Our target is the small subunit of an NADH-dependent nitrite reductase from Bacillales. The site we are looking at takes in its N-terminal strand and a neighbouring strand and loop.

Here is the target: MSVTREMVKVMRLEELKPQIGKEVRVGDESVALFRLSNGEVRAVSNRCPHKNGPLAEGIVSGEFVFCPLHDWKISLTTGEVQKPDDGCIQTYETAVIDGYVYIGGLKEHEKHHPDR

And here is the starting binder, a nanobody: QLQLVESGGGLVQPGGSLRLSCAASGFLLDDDDEAWVRQPHGKGLEYIATIDTDGGNTWYSDSVKGRFTISRDNAKNTLYLQMNSLKPEDTAMYYCARLEPLEPGIIEVYKGQGTQVTVSS

Here is the predicted structure of the unmutated complex.
Amino acid sequence: MSVTREMVKVMRLEELKPQIGKEVRVGDESVALFRLSNGEVRAVSNRCPHKNGPLAEGIVSGEFVFCPLHDWKISLTTGEVQKPDDGCIQTYETAVIDGYVYIGGLKEHEKHHPDR
Amino acid sequence: QLQLVESGGGLVQPGGSLRLSCAASGFLLDDDDEAWVRQPHGKGLEYIATIDTDGGNTWYSDSVKGRFTISRDNAKNTLYLQMNSLKPEDTAMYYCARLEPLEPGIIEVYKGQGTQVTVSS
Repeated sequence: MSVTREMVKVMRLEELKPQIGKEVRVGDESVALFRLSNGEVRAVSNRCPHKNGPLAEGIVSGEFVFCPLHDWKISLTTGEVQKPDDGCIQTYETAVIDGYVYIGGLKEHEKHHPDR
Repeated sequence: QLQLVESGGGLVQPGGSLRLSCAASGFLLDDDDEAWVRQPHGKGLEYIATIDTDGGNTWYSDSVKGRFTISRDNAKNTLYLQMNSLKPEDTAMYYCARLEPLEPGIIEVYKGQGTQVTVSS
């Protein structure tokens, strides 16, 4: 069964410089975008699992980003925090269409914020 | 109920050709932009071709430009991808997709189940 997915246009690909992260807000979520040295785009939650460090400001090496607060090493491909630390972060779909970057997979079809 | 059903995949040798089809039901193809999207094993999705609502504008990624052609037949409500000069790096699951504009800067993507294309000697 096909599942629909909203994709949000966020910036031109040219604005996403290799190895320099960019924060974008998509709905209620803060997302860190990265363009890896091989040209691929990655999108992850901008909130490091420890103390919510802003991952878009982190140093990128290969497919990993280092949280600027405590240097937690996190895979931009899998979202997994590398040893000796522990945890994971949400990854998001990305697409490059007609020179623009889109992000999808936001809110994995569940109600995370019930009515207040 | 919306459905997109891809067909036409298979095993082909390098340099060969395949034509993929995507039958749409529950909506008309001429109401929205459509795309072909592929996913090589273990890698992310790559949007490779789009066609707008009137068929006048197409876009292709650099990886397929000049080799692949997107088209549609509105009478049959069917989207096509003609793939020529196939290479091993074209091996992937191929999906058709409907790109519905919801708001400025936001599209809703309906993606089918996919059809496998394998390019190997």

Everything we say about binding comes from computed structures and computed outcomes, with nothing measured. Numbering runs sequentially along each chain, without an antibody scheme.

At the start, the binder's third hypervariable loop lies along the target's strand: binder G105, I107 and V109 make backbone hydrogen bonds with target K9, M7 and R5, respectively. Alongside, binder Y47 rests on target A95 and I97, and binder W59 on target I97 and D98. Each variant is made from the best design so far, which we call the template.

## Variant 1: E108Y

Binder E108, which rests against target T4, becomes tyrosine. The E108Y form is predicted to grip the target less tightly, so we keep the starting template. It has no reliable placement on the target. Perhaps a bulky ring is poorly suited to this polar patch.

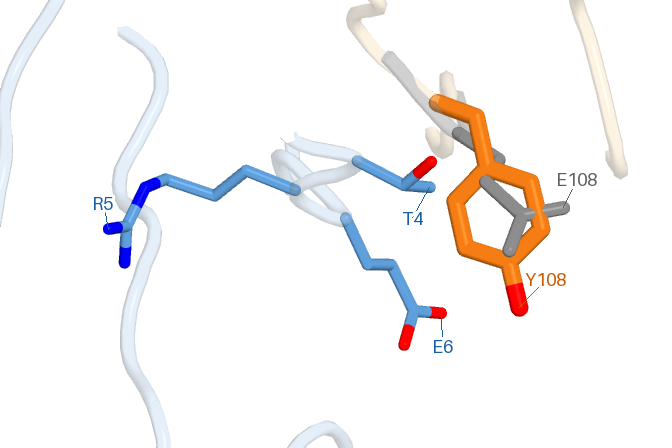
E108Y near target T4, R5 and E6, with the old side chain gray, the new one orange and target residues blue. Here and below, any dashes link polar atoms that lie close in one sampled model; a bond that most other predictions lack is treated as absent in the text.

## Variant 2: E108R

The same glutamate, beside target T4, now becomes arginine. Due to E108R, the modelled interaction is reinforced, and this becomes the template. Arginine still touches T4 and adds a salt bridge to target E6, while binder Q113 gains a hydrogen bond to the backbone of target M1. The likely reason is that opposite charges now meet where like charges stood.

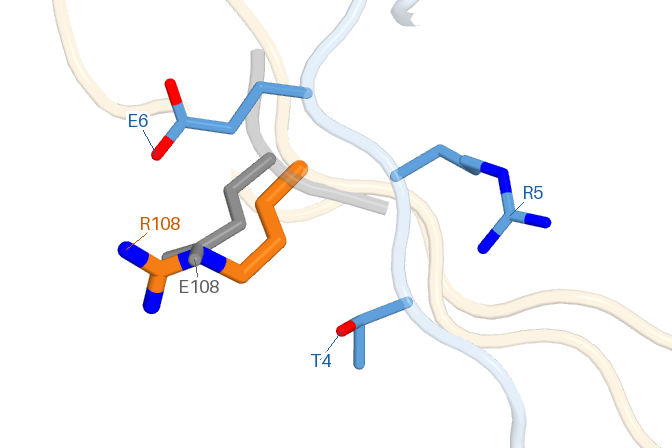
E108R near target T4, R5 and E6.

## Variant 3: P101K

Binder P101 has no lasting contact with the target. Introduce P101K and what you get is an improvement in predicted binding, which we carry forward. The lysine finds no lasting partner either, and a backbone hydrogen bond between binder K111 and target V3 is lost. The contacts don't explain this gain.

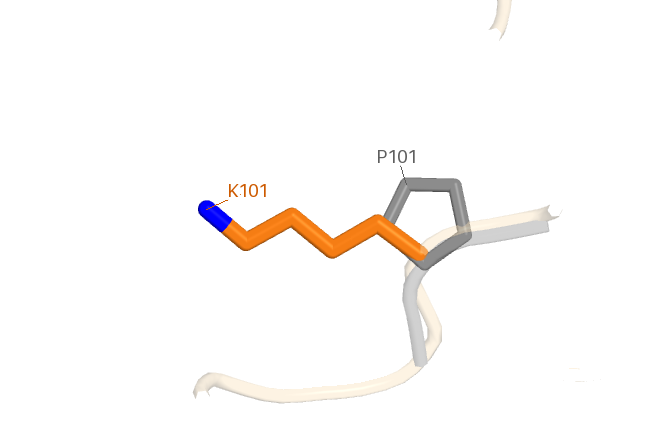
P101K, with no target residue close enough to draw.

## Variant 4: L102R/G105E/I107W/V109W

Binder L102 leans on target E6. Binder G105, I107 and V109 pair with the target's backbone, and I107 also nestles against target M7 and Y102. When L102R/G105E/I107W/V109W is introduced into the template, predicted binding is greatly weakened, and we discard it. No dependable complex emerges. The tryptophans may crowd the paired strands, but we cannot separate their effect from the rest.

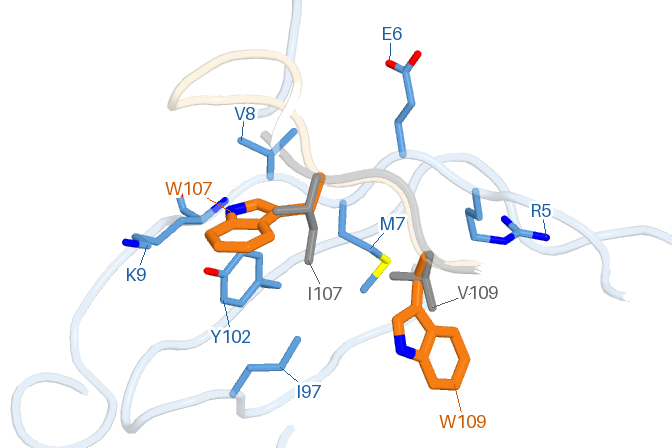
V109W and I107W, laid onto the earlier design's pose, with target R5, E6, M7, V8, K9, I97 and Y102.

## Variant 5: L102N/R108E/V109Y

Binder L102 and R108 both meet target E6, R108 also touches target T4, and binder V109 bonds to the backbone of target R5. The L102N/R108E/V109Y form is expected to grip far less tightly, so the template stands. Its position on the target is uncertain. Reversing the charge presumably forfeits the salt bridge, and the other substitutions may add to the cost.

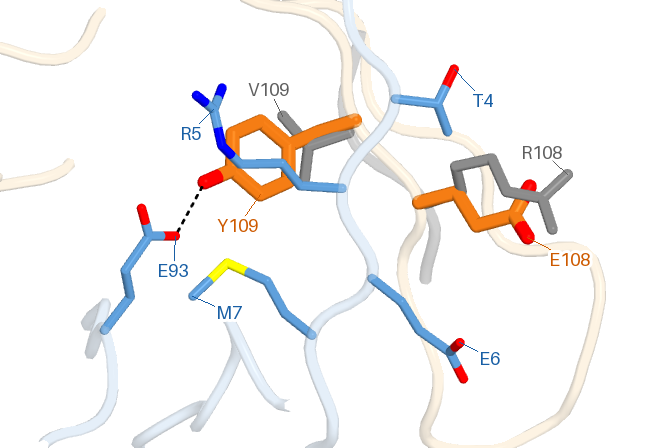
V109Y and R108E with target T4, R5, E6, M7 and E93.

## Variant 6: N57S/G105D/V109I

Binder N57 has no regular target partner, while G105 and V109 bond to the backbone at target K9 and R5. Due to N57S/G105D/V109I, the computed interaction is reinforced, giving us a new template.

Those backbone bonds survive, I109 presses on target M7, and S57 stays unengaged. Elsewhere, binder R108 settles against target E6, binder Q113 against target M1, and binder K111 regains its bond to target V3. Isoleucine keeps valine's strand-friendly branching and adds a little nonpolar bulk, which may help, though the credit belongs to the set.

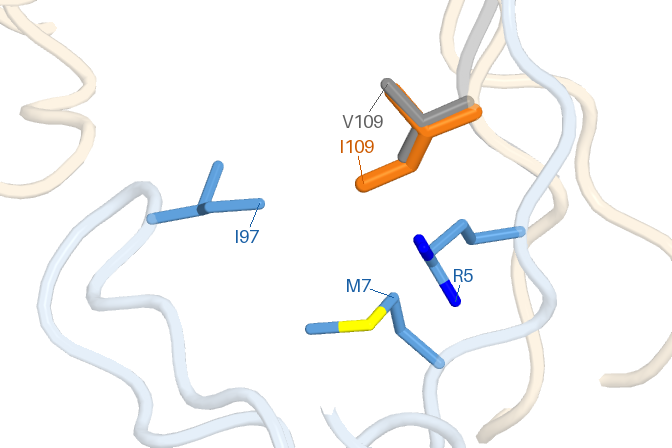
V109I with target R5, M7 and I97.

## Variant 7: T50V/I106K/I107D/R108Y

Binder T50 grazes target I97, and binder I106 grazes target M7 and V8. I107 meets the target's M7 backbone and Y102, and R108 its T4 and E6. Introduce T50V/I106K/I107D/R108Y and you get a steep decline in predicted binding, so we leave it behind. The binder finds no convincing position. Putting a charge in a nonpolar spot and removing the salt bridge are both plausible causes.

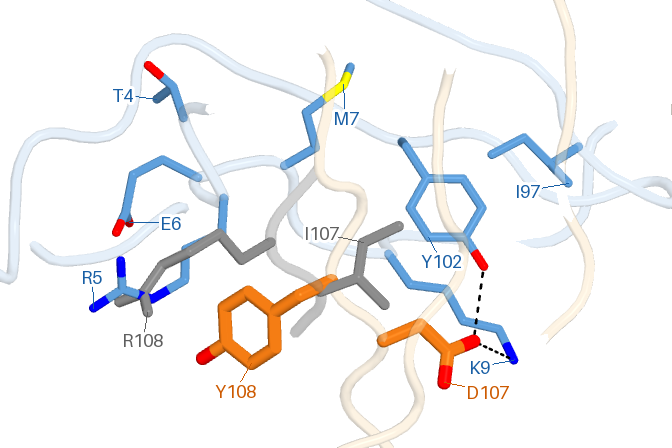
I107D and R108Y with target T4, R5, E6, M7, K9, I97 and Y102.

## Variant 8: T53A

Binder T53 makes no consistent contact with the target. When T53A is introduced into the template, modelled binding is weakened, so threonine stays. Alanine makes no consistent contact either, but binder Q113 stops resting on target M1. The effect may be indirect; the contacts offer no clear explanation.

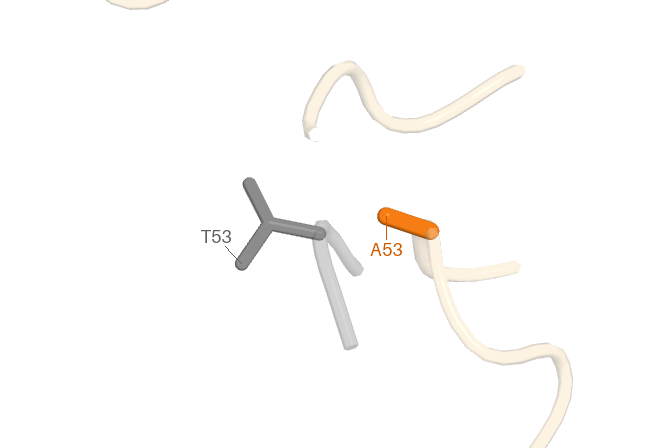
T53A, with no target residue near enough to show.

## Variant 9: L99H/D105N/I109V

Binder L99 just brushes target I97. D105 and I109 bond to the target's backbone at K9 and R5, and I109 also touches target M7. The L99H/D105N/I109V form is predicted to hold the target far less tightly and is dropped. There is no trustworthy arrangement to inspect. Earlier templates pair with the target using V109, so valine alone seems unlikely to explain this.

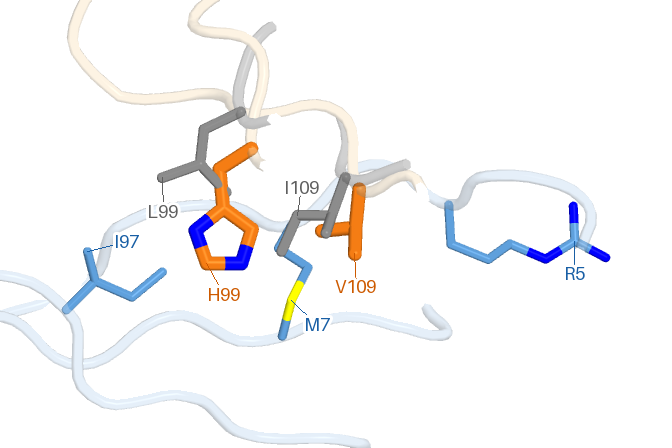
I109V and L99H with target R5, M7 and I97.

## Variant 10: R108E

Binder R108, which lies against target T4 and E6 and forms the salt bridge, returns to glutamate. Due to R108E, the predicted interaction is undermined, and we keep arginine. The glutamate touches target V3 instead, binder K111 loses its bond to V3, and binder Q113 its packing against target M1. Repulsion from target E6 probably unsettles this end of the pairing.

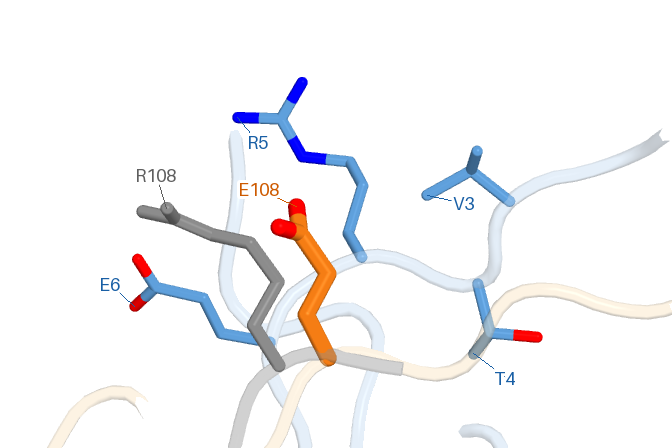
R108E with target V3, T4, R5 and E6.

## Variant 11: I107T

Binder I107 bonds to the backbone of target M7 and sets its side chain against target Y102. Introduce I107T and what you get is a large decline in computed binding, so isoleucine stays. Threonine preserves the backbone bond but loses Y102, and binder Q113 no longer leans on target M1. Threonine is similarly branched, but smaller and polar, which suggests that this position needs nonpolar bulk as well as backbone pairing.

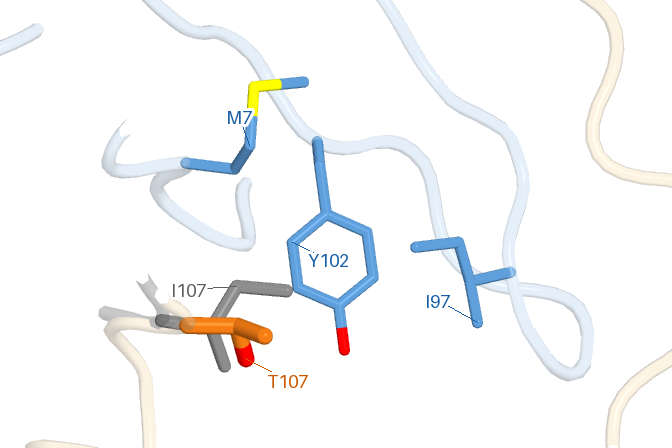
I107T with target M7, I97 and Y102.

## Variant 12: R108S

We return to binder R108, the partner of target T4 and E6. When R108S goes into the template, binding is predicted to weaken, and we pass it over. Serine only skims target T4, R5 and E6, with no salt bridge. Avoiding a negative charge is apparently not enough: arginine's reach and positive charge seem to contribute something of their own.

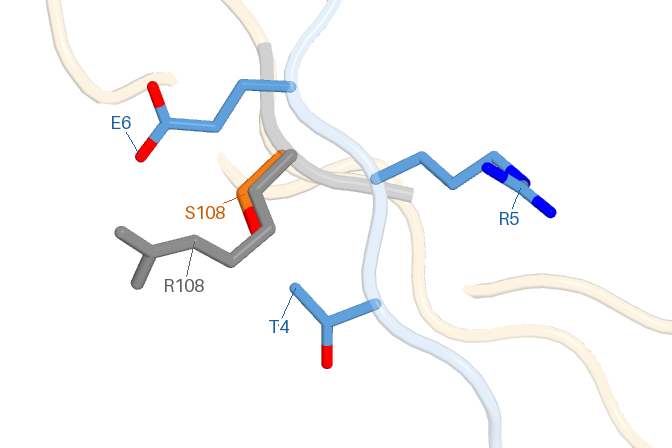
R108S with target T4, R5 and E6.

## Variant 13: L102I/P104Q/I107L/I109L

Binder L102 touches target E6, and binder P104 grazes target K9. Besides their backbone bonds, I107 and I109 rest on target Y102 and M7, respectively. The L102I/P104Q/I107L/I109L form has a far looser predicted grip and is set aside. It cannot be placed with any assurance. Leucine and isoleucine differ only in branching, so shape may matter here, although losing the proline could also disturb the loop.

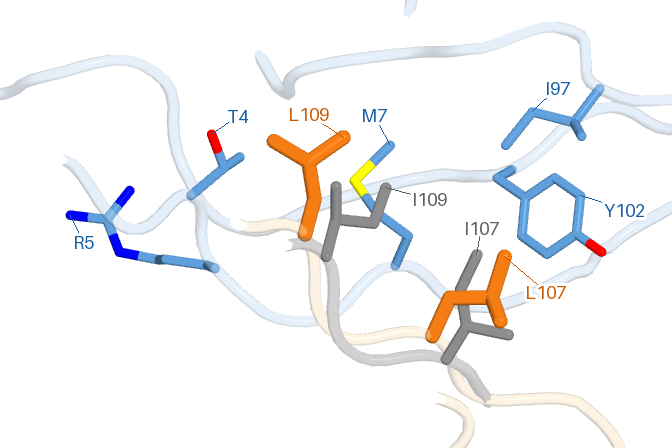
I107L and I109L with target T4, R5, M7, I97 and Y102.

## Variant 14: L29V/E34M/G55D/I106L

Binder L29, E34 and G55 have no persistent target contacts, and I106 lightly touches target M7 and V8. With L29V/E34M/G55D/I106L, the modelled interaction is reinforced, and the whole set enters the template. V29, M34 and D55 remain unengaged, while L106 brushes target E6 as well as M7 and V8. So small a change in contacts doesn't tell us which substitution helps, or why.

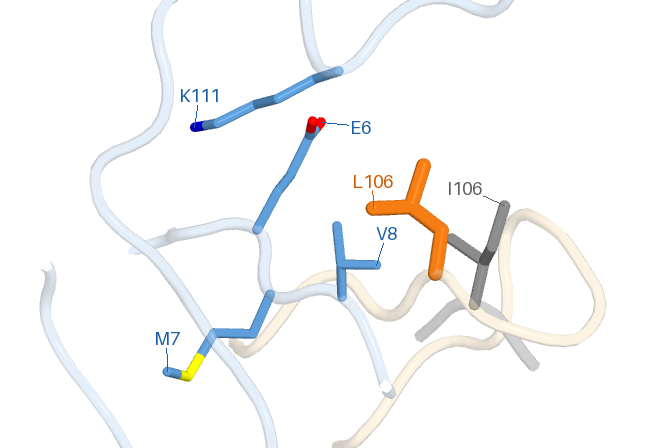
I106L with the target's E6, M7, V8 and K111.

## Variant 15: W59A/E103T/I107N

Binder W59 now covers target V96, I97 and D98, binder I107 engages target M7 and Y102, and binder E103 has no regular partner. Introduce W59A/E103T/I107N and you get a sharp fall in expected binding, so the template is unchanged. No credible bound arrangement appears. Stripping nonpolar surface from both 59 and 107 is the likely cost, consistent with I107T, though the share due to W59A is unknown.

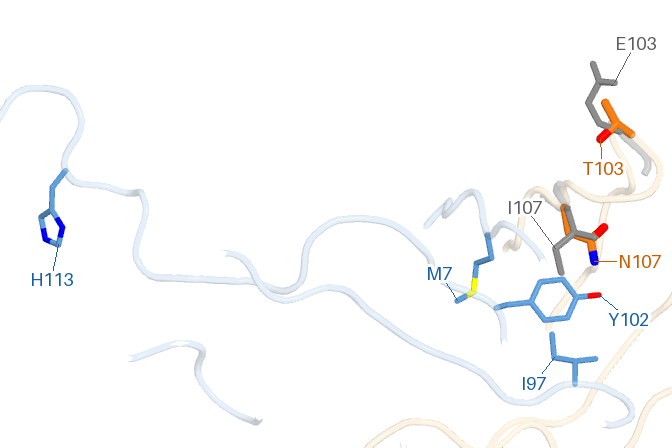
I107N and E103T with target M7, I97, Y102 and H113.

## Variant 16: E103S/D105G/R108E

Binder E103 is unengaged, D105 bonds to the backbone of target K9, and R108 pairs with target E6. When E103S/D105G/R108E is introduced, computed binding is severely weakened, and we keep the template. The binder's placement is unresolved. The drop is larger than for R108E alone on an earlier template, so the other substitutions may contribute, perhaps through glycine loosening the loop.

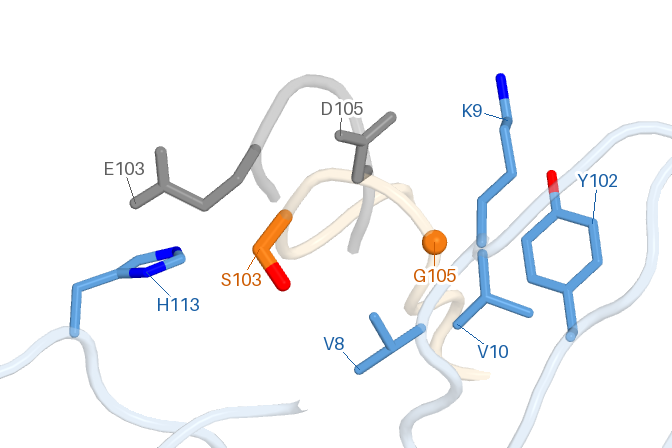
D105G and E103S, laid onto the earlier design's pose, with target V8, K9, V10, Y102 and H113.

## Variant 17: Y110L

Binder Y110, which lies across target S2 and T4, becomes leucine. The Y110L form is predicted to grip less tightly, so tyrosine stays. Leucine still reaches S2 and T4, but the binder's neighbouring I109 stops packing against target R5. The aromatic ring may help keep this stretch seated.

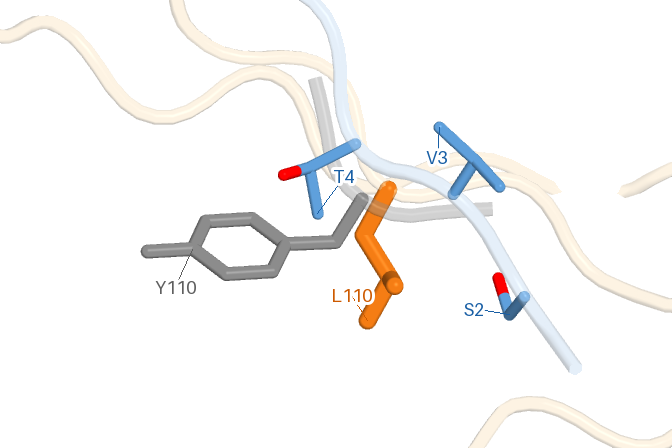
Y110L with target S2, V3 and T4.

## What this target wants

The best design overall is variant 14, which carries L29V/E34M/G55D/N57S/P101K/G105D/I106L/E108R/V109I. Its predicted binding is far better than that of the start, although confidence in the modelled interface is only moderate.

Here is its sequence: QLQLVESGGGLVQPGGSLRLSCAASGFLVDDDDMAWVRQPHGKGLEYIATIDTDDGSTWYSDSVKGRFTISRDNAKNTLYLQMNSLKPEDTAMYYCARLEKLEPDLIRIYKGQGTQVTVSS

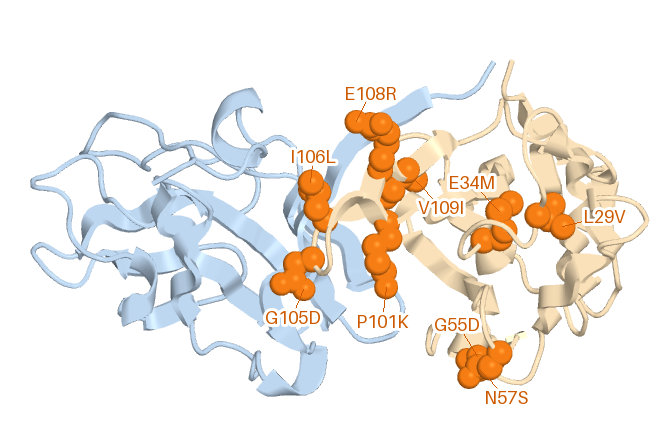
The whole final complex, with the target pale blue, the binder pale orange and side chains that differ from the start as orange spheres.

The predictions favor a binder that lays a strand beside the target's N-terminal strand. Binder positions 105, 107, 109 and 111 pair with the backbone of target K9, M7, R5 and V3, and binder Q113 reaches the backbone of target M1.

The clearest side-chain preferences come from single substitutions in the binder: nonpolar isoleucine at 107 against target M7 and Y102, long, positive arginine at 108 facing target E6, and tyrosine over leucine at 110 on target S2 and T4. Isoleucine at 109, aspartate at 105 and leucine at 106 are favored only as members of sets. Binder Y47 and W59 cover the target's A95 to D98 stretch and binder L102 rests on target E6, though none is tested alone. The predictions also prefer K101 and T53 in the binder, for reasons the contacts don't reveal.

What they would have us avoid is a small polar residue at 107, and glutamate, serine or tyrosine in place of R108. They also disfavor every tested set that puts a large aromatic at 107 or 109, where the best design holds compact, nonpolar isoleucines.